The target was a transcriptional repressor from Eubacteriales, possibly a single domain of it.

Target sequence: MSERKNYSTKHNNELLKYLEEHKNEHLTVSQIYNDLTAKGISIGYATVYRQLEKLVNNSSVVKYTIDNTSSACFEYVGEEKLSKQSTYHLKCEHCGKIIHLSCNEIEEFENHILSHHNFKVDPAKTVFYGLCENCAK

Starting minibinder sequence: NELAAARRKLRRDLRLIRTFRRQLRRAARQIRALARLVRQGKASPRQRRQLARYRQMYRLRRSGLPEQIREYRADRRRYRRLRRQARRQQ

Backbone model:
Amino acid sequence: MSERKNYSTKHNNELLKYLEEHKNEHLTVSQIYNDLTAKGISIGYATVYRQLEKLVNNSSVVKYTIDNTSSACFEYVGEEKLSKQSTYHLKCEHCGKIIHLSCNEIEEFENHILSHHNFKVDPAKTVFYGLCENCAK
Amino acid sequence: NELAAARRKLRRDLRLIRTFRRQLRRAARQIRALARLVRQGKASPRQRRQLARYRQMYRLRRSGLPEQIREYRADRRRYRRLRRQARRQQ
């Protein structure tokens, strides 16, 4: 009883420590699980998923949904509760690789659409489809 | 109250089980289609990479389903205890 409660609390602290170290990075549940496992931290896949959902509910994590066939990405933003950058997702139509795009040019494009077409793009719901380097060869 | 919170947790547990089952069914269909092409020697290198990615994702998600069922069962036992305690206090 007491040992299991302490174990679960230790797992939550290890997850939070990992997320702080990767603040503002876009990560899938699988990436987080695999990284923790590689560090010798034994935490179940479903437990990682549930804890991320709790953090999304309190806005410490931002969830990005790409499409029905891609894993969602999660970004830990901490107490600020807002992403500091507009990040767009590129999806390779052949292999399914996800590339995260954040650069001055995409921000300028976003601002142009807002200023000249009176439309605020939602980066969290925007996906560019194409071919990654390996699949374009 | 504590009983209501336990009921809400139980509902969330069931939703996640259904989510994992749905995700596994979708992945399994994609894996079967790609694996058929590989067995027939008709899969492109791109399709072979996609198959490997879906299989890895499937294995991880499949490991989560029994874990979530155990979480649900533990939460159901807790809910039943709280419900019995509430009835005895009436």

All structures and effects on binding described here were computed predictions, not measurements.

Round 1 introduced Glu71Asp, and the starting design, as the incumbent, was predicted to remain much the better binder. Glu71, on the binder's second helix, had lain against target Arg50 and formed a salt bridge with it. The variant could not be placed reliably on the target. Aspartate keeps the charge but is one methylene shorter, suggesting that reach mattered.

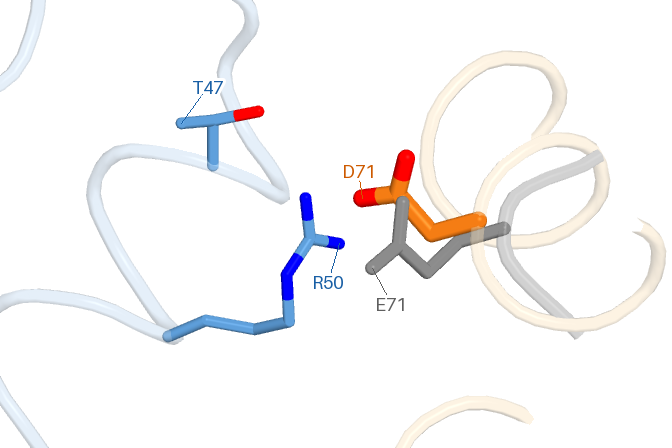
Glu71Asp overlaid on the incumbent's pose, with the old side chain gray, the new one orange, and target Thr47 and Arg50 blue. Only one of the repeated predictions is pictured each time, with dashes for its possible hydrogen bonds; the description keeps to bonds found in a majority of the models.

In round 2, the prediction for Leu60Asn was far worse binding. Leu60, also on the second helix, had rested against target Ser30, Tyr33 and Tyr45, and no dependable binding mode emerged without it. In this background, a small amide apparently could not make up for the lost hydrophobic packing.

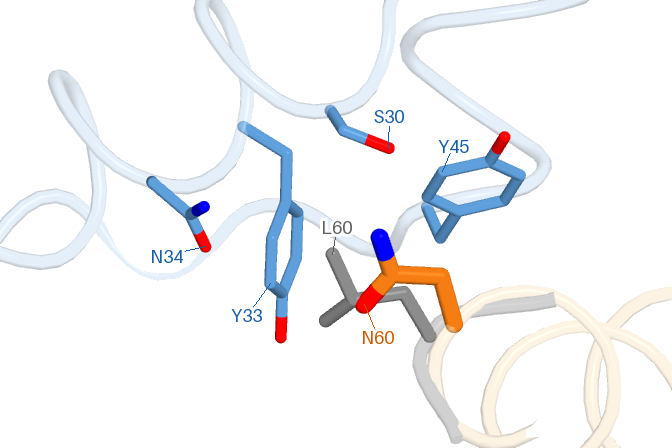
Leu60Asn overlaid on the incumbent's pose, beside target Ser30, Tyr33, Asn34 and Tyr45.

With Arg61Leu in round 3, the binder ranked above the incumbent in predicted binding. Arg61 had packed against target Tyr45 and hydrogen-bonded to Ser71, whereas leucine only grazed Tyr45. Binder Arg46 meanwhile shifted its packing from target His94 to Cys95 and bonded to that residue's backbone. The thinner contacts at position 61 did not explain the gain, though removing a charge from so cationic a binder may have helped. The mutation was carried forward.

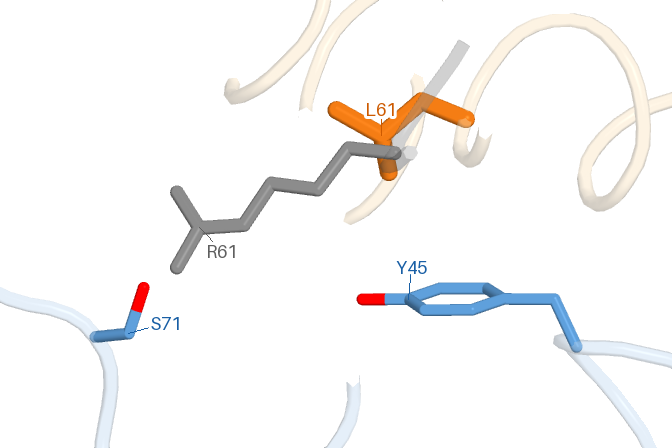
Arg61Leu with target Tyr45 and Ser71.

Round 4 tested Gln68Leu, and modelled binding came out far weaker than the incumbent's. This second-helix residue exchanged a hydrogen bond to target Arg50 for packing against Ala46. Its neighbour, binder Glu67, also lost hydrogen bonds to the backbone of target Tyr45 and Ala46, so the cost may have extended beyond the mutated side chain.

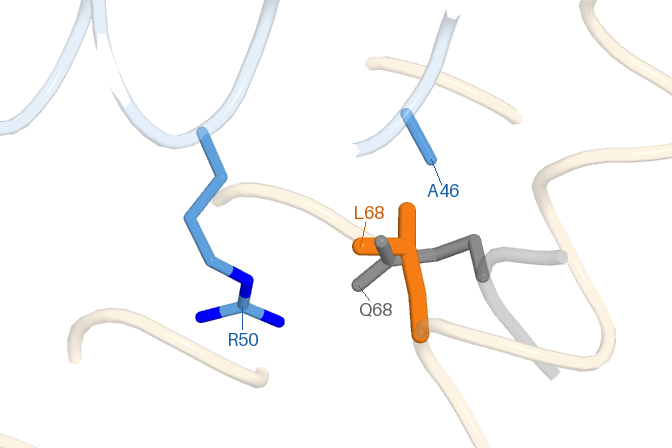
Gln68Leu with target Ala46 and Arg50.

Round 5 combined Arg26Lys, Glu67Lys and Glu71Gln, and predicted affinity fell far behind the incumbent's. No convincing complex emerged. Arg26, on the first helix, had only brushed target Asn68 and Thr69. Binder Glu67, however, had hydrogen-bonded to the backbone of target Tyr45, Ala46 and Thr47, and Glu71 had formed salt bridges with target Arg4 and Arg50. Backbone NH groups at the start of a helix suit a carboxylate and not a lysine. Losing the two acids was thus the probable cause, although no mutation was isolated.

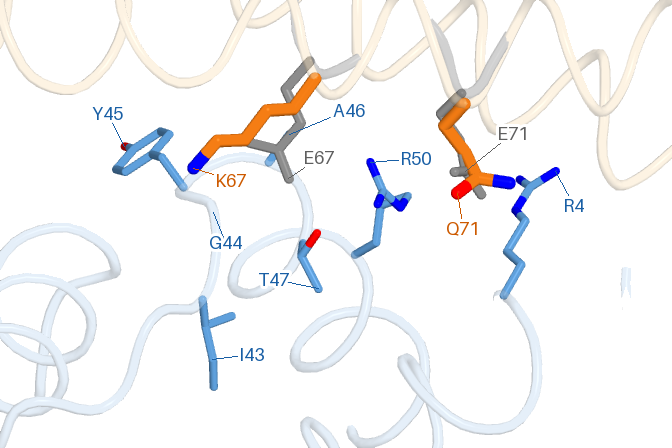
Glu67Lys and Glu71Gln overlaid on the incumbent's pose, near target Arg4, Tyr45, Ala46, Thr47 and Arg50.

Round 6 paired Gln56Asn with Leu60Asn, and the variant was predicted to outperform the incumbent. On the second helix, Asn56 turned a marginal contact with target Asn34 into a hydrogen bond. Asn60 bonded to target Ser30 and Asn34 while still lying against Tyr33 and Tyr45, and binder Leu61 settled onto Tyr45. The two short amides appeared to suit this partly polar, partly aromatic patch. Since Leu60Asn alone had fared badly, its effect presumably depended on Asn56, Leu61 or both. The pair was retained.

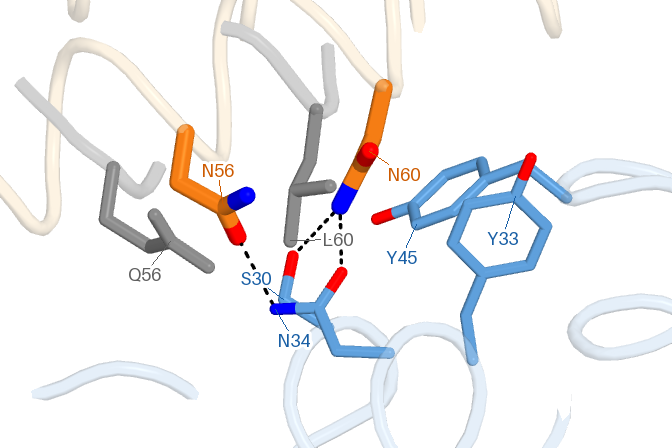
Gln56Asn and Leu60Asn with target Ser30, Tyr33, Asn34 and Tyr45.

For Leu16Trp, Arg46Tyr and Gln68Leu in round 7, the prediction was essentially unchanged binding. On the first helix, Trp16 extended leucine's contact with target Tyr49 to Arg50 and Glu53. On the second, Tyr46 replaced a faint contact with target Cys95 by packing along Cys95, Gly96 and Lys97 and bonding to the Gly96 backbone. Leu68 lay against target Ala46 and Arg50 but lacked glutamine's hydrogen bond. Gains and losses may have cancelled, and the incumbent stayed.

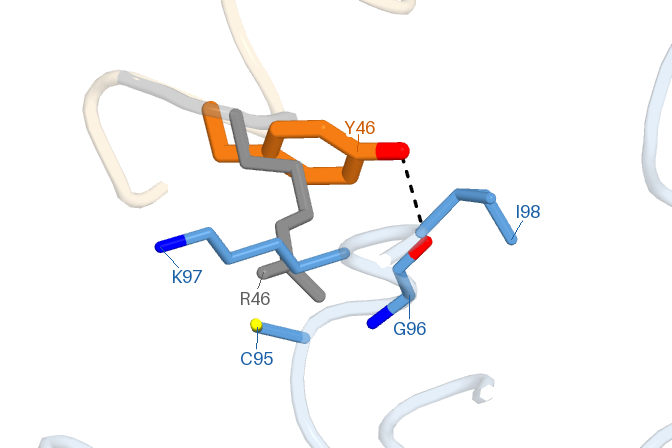
Arg46Tyr with target Cys95, Gly96, Lys97 and Ile98, the old binder overlaid on the new pose.

With Gln68Leu alone in round 8, the binder ranked below the incumbent in predicted binding. Contact with target Ala46 again replaced the hydrogen bond to Arg50. Binder Glu67 lost its bond to the target's Tyr45 backbone, and Glu71 its packing against Arg50. This suggested that the other two mutations of round 7 had, between them, offset a penalty.

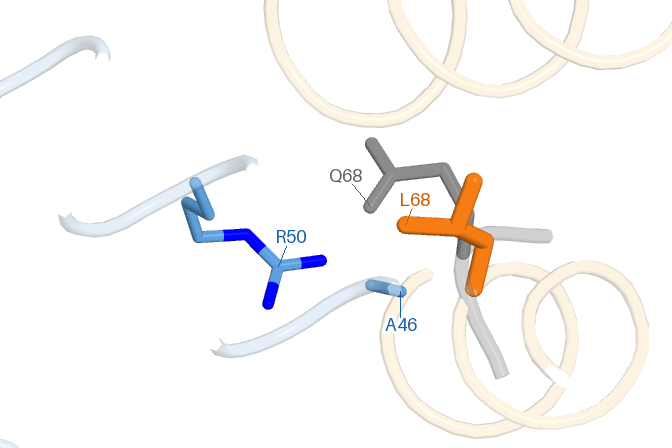
Gln68Leu beside target Ala46 and Arg50.

Round 9 brought Glu2Asn, Asn60Tyr and Asp75Ser, and computed binding came out far weaker. The variant found no well-defined position on the target. Binder Glu2 and Asp75 had made no lasting contact, so suspicion fell on position 60, where a bulky ring might not fit the space in which asparagine bonded to target Ser30 and Asn34. The removal of two negative charges could also have contributed.

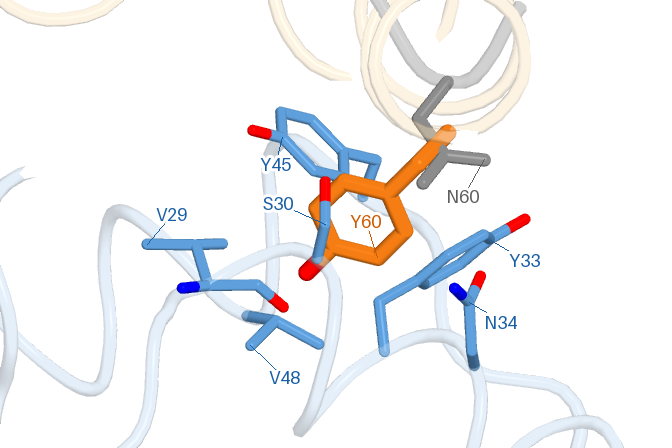
Asn60Tyr overlaid on the incumbent's pose, near target Ser30, Tyr33, Asn34 and Tyr45.

Round 10 combined Arg46Tyr, Gln50Ser and Met57Leu, and predicted affinity came out ahead of the incumbent's. Where Arg46 had skimmed target Cys95, tyrosine lay along the strand at Gly96 and Lys97 and hydrogen-bonded to the Ile98 backbone. Further along the binder's second helix, position 50 made no persistent contact before or after. Leu57 lightly touched target Ser30, as methionine had, and also Tyr45 and Ser71. Tyrosine's flat ring and capacity to hydrogen-bond offered the readiest explanation, but its share was not isolated. All three mutations were carried forward.

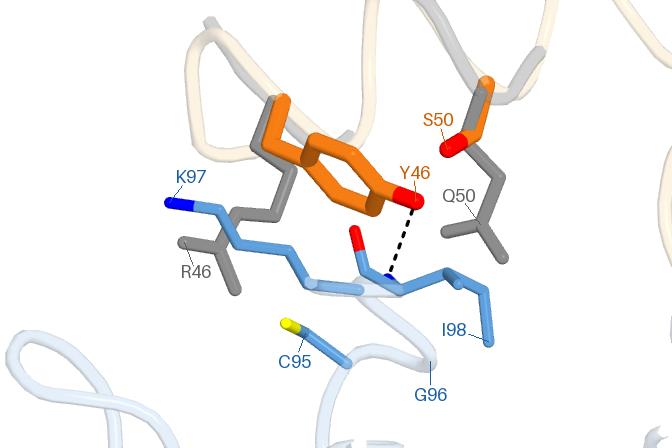
Arg46Tyr and Gln50Ser with target Cys95, Gly96, Lys97 and Ile98, the old binder overlaid on the new pose.

Round 11 introduced Gln68Leu, Arg78Tyr and Arg88Ala, and the variant was expected to roughly match the incumbent. Leu68 once more traded the bond to target Arg50 for contact with Ala46, while positions 78 and 88, later in the same helix, stayed out of steady contact. Binder Gln30 gained packing against target Thr69 as binder Arg26 lost a bond to the Asn68 backbone, perhaps an even exchange. None of the mutations was kept.

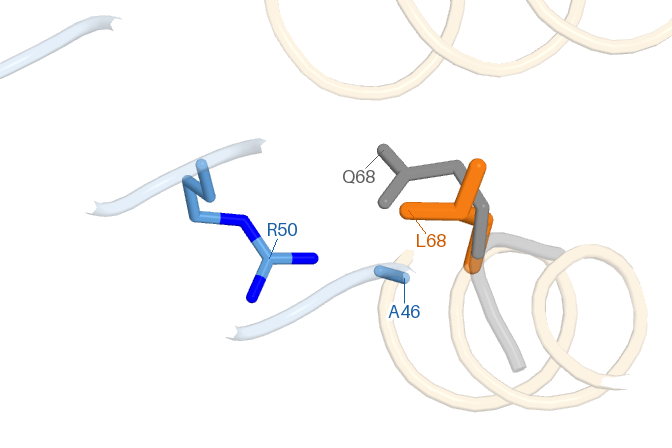
Gln68Leu near target Ala46 and Arg50.

In round 12, the prediction for Gln47Trp was worse binding. Gln47, on the second helix, had packed against target Cys95, whereas tryptophan hydrogen-bonded to that residue's backbone instead. The large indole may have fitted this loop less snugly, with the new bond failing to repay the lost packing.

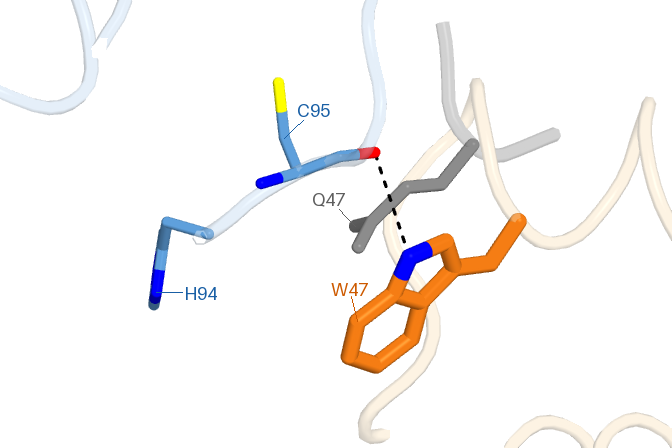
Gln47Trp with target His94 and Cys95.

With Leu16Trp and Gln23Leu in round 13, the binder ranked below the incumbent in modelled binding. Both first-helix positions gained contact: Trp16 reached target Glu53 in addition to Tyr49 and Arg50, and Leu23 pressed against Tyr49, which glutamine had scarcely met. Elsewhere, however, binder Phe20, Arg26 and Glu71 lost their packing against target Tyr45, Asn68 and Arg50, respectively, and binder Lys9 approached the like-charged target Arg4. The added local packing seemed to come at the expense of the wider fit.

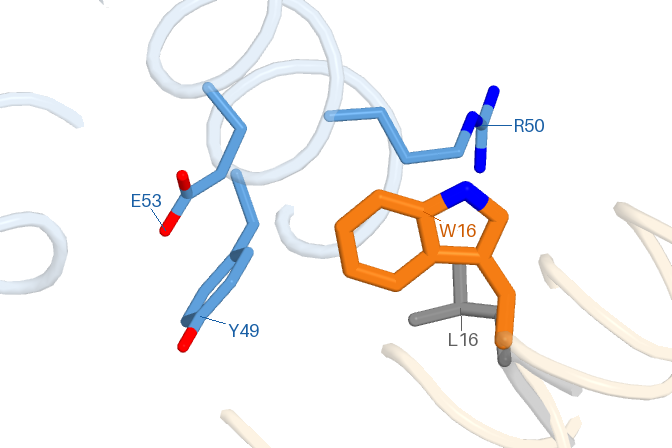
Leu16Trp with target Tyr49, Arg50 and Glu53, the old binder overlaid on the new pose.

Round 14 tested Arg8Ala, and predicted binding came out about equal to the incumbent's. Neither side chain at this first-helix position engaged the target consistently, which probably explained the indifference. The mutation was not adopted.

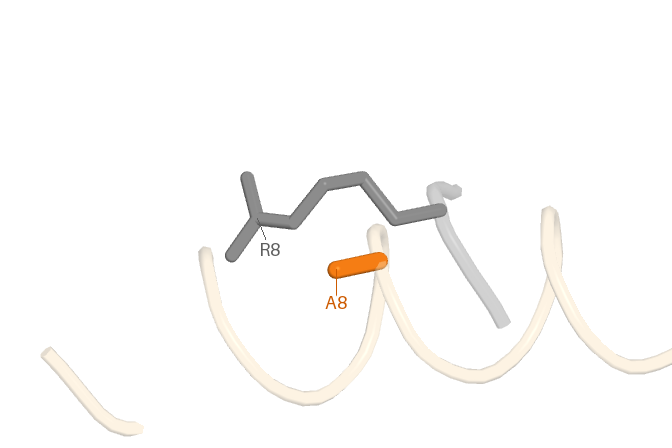
Arg8Ala, with no target residue close enough to be drawn.

Round 15 combined Arg26Gln, Gly64Thr and Glu67Tyr, and computed affinity fell far behind. The variant could not be positioned with any certainty. Arg26 had packed against target Asn68 and bonded to its backbone, Gly64 had sat just within reach of target Tyr45 and Ala46, and Glu67 had capped the helix that those two residues begin. Tyrosine removed the capping carboxylate and threonine may have crowded a close approach, but the effects could not be separated.

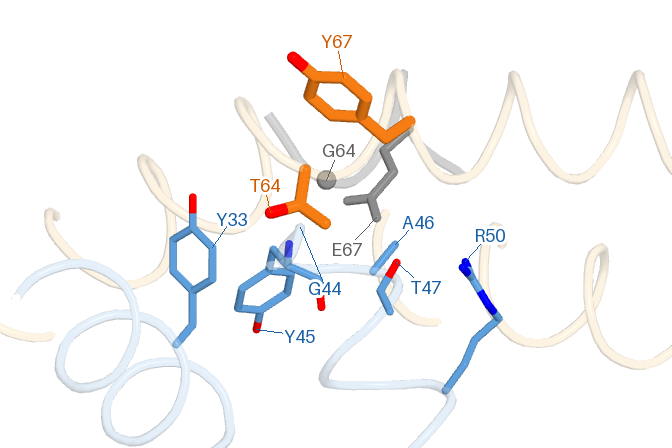
Glu67Tyr and Gly64Thr overlaid on the incumbent's pose, near target Gly44, Tyr45, Ala46 and Thr47.

Round 16 introduced Tyr46Lys, Leu57Ile and Asn60Glu, and the incumbent was predicted to remain by far the better binder. No trustworthy arrangement of the complex was found. Lysine removed the ring lying on target Gly96 and Lys97, isoleucine altered a light contact, and glutamate put a longer, charged side chain where asparagine had bonded to target Ser30 and Asn34. Any of these could have contributed.

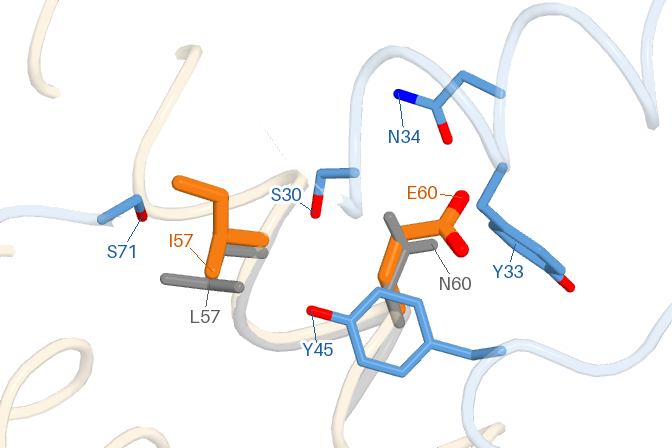
Asn60Glu and Leu57Ile overlaid on the incumbent's pose, near target Ser30, Tyr33, Asn34, Tyr45 and Ser71.

For Gln68Leu alone in round 17, the prediction was little or no change in binding, and the incumbent stayed. Leucine again met target Ala46 in place of bonding to Arg50, with the same losses at binder Glu67 and Glu71 as in round 8. Those contacts did not explain why the penalty had vanished, although the mutations of round 10 may have made the interface more tolerant.

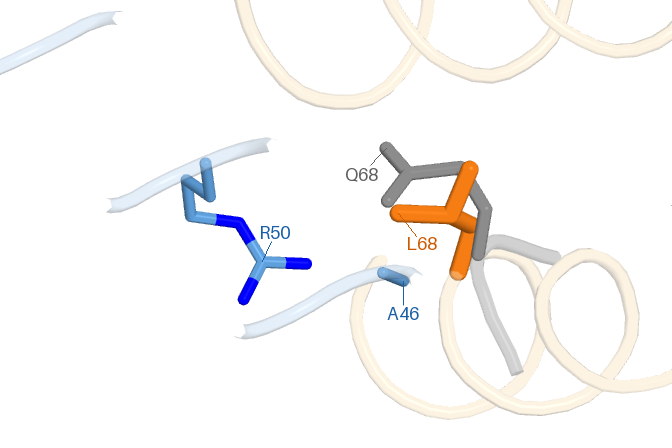
Gln68Leu alongside target Ala46 and Arg50.

The best design overall was that of round 10, which carried Arg46Tyr, Gln50Ser, Gln56Asn, Met57Leu, Leu60Asn and Arg61Leu. It had a confidently modelled interface and was predicted to bind far better than the starting design.

Final sequence: NELAAARRKLRRDLRLIRTFRRQLRRAARQIRALARLVRQGKASPYQRRSLARYRNLYRNLRSGLPEQIREYRADRRRYRRLRRQARRQQ

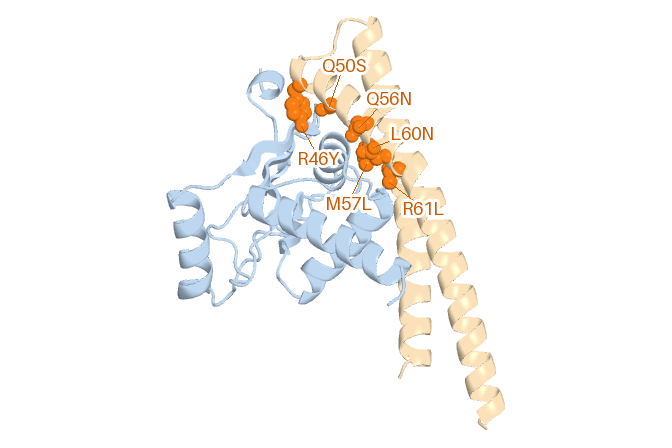
The whole final complex, with the target pale blue, the binder pale orange and the side chains that differ from the start as orange spheres.

Taken together, the predictions favored a binder with glutamate at position 67, to cap the target helix at Tyr45 to Thr47, and at position 71, with the length to pair with target Arg50. Beside them, Gln68 supplied a hydrogen bond to Arg50, and leucine there was at best neutral. Hydrophobic binder residues Leu16, Phe20 and Leu61 covered the surface around target Tyr45 and Tyr49, with leucine preferred to arginine at 61. Short amides at 56 and 60, introduced together, suited target Ser30 and Asn34. At the edges, binder Tyr46, favored as part of a group, lay along the target strand from Gly96 to Ile98, while binder Arg26 and Tyr54 bonded to the loop backbone at target Asn68 and Thr69.

The predictions disfavored shortening Glu71, placing tryptophan at 47, and combining tryptophan at 16 with leucine at 23. They also went strongly against every combination that replaced Glu67 or put a bulky or charged residue at 60. A larger side chain or an added contact was not enough by itself, and the better guide was whether the surrounding hydrogen bonds and packing survived.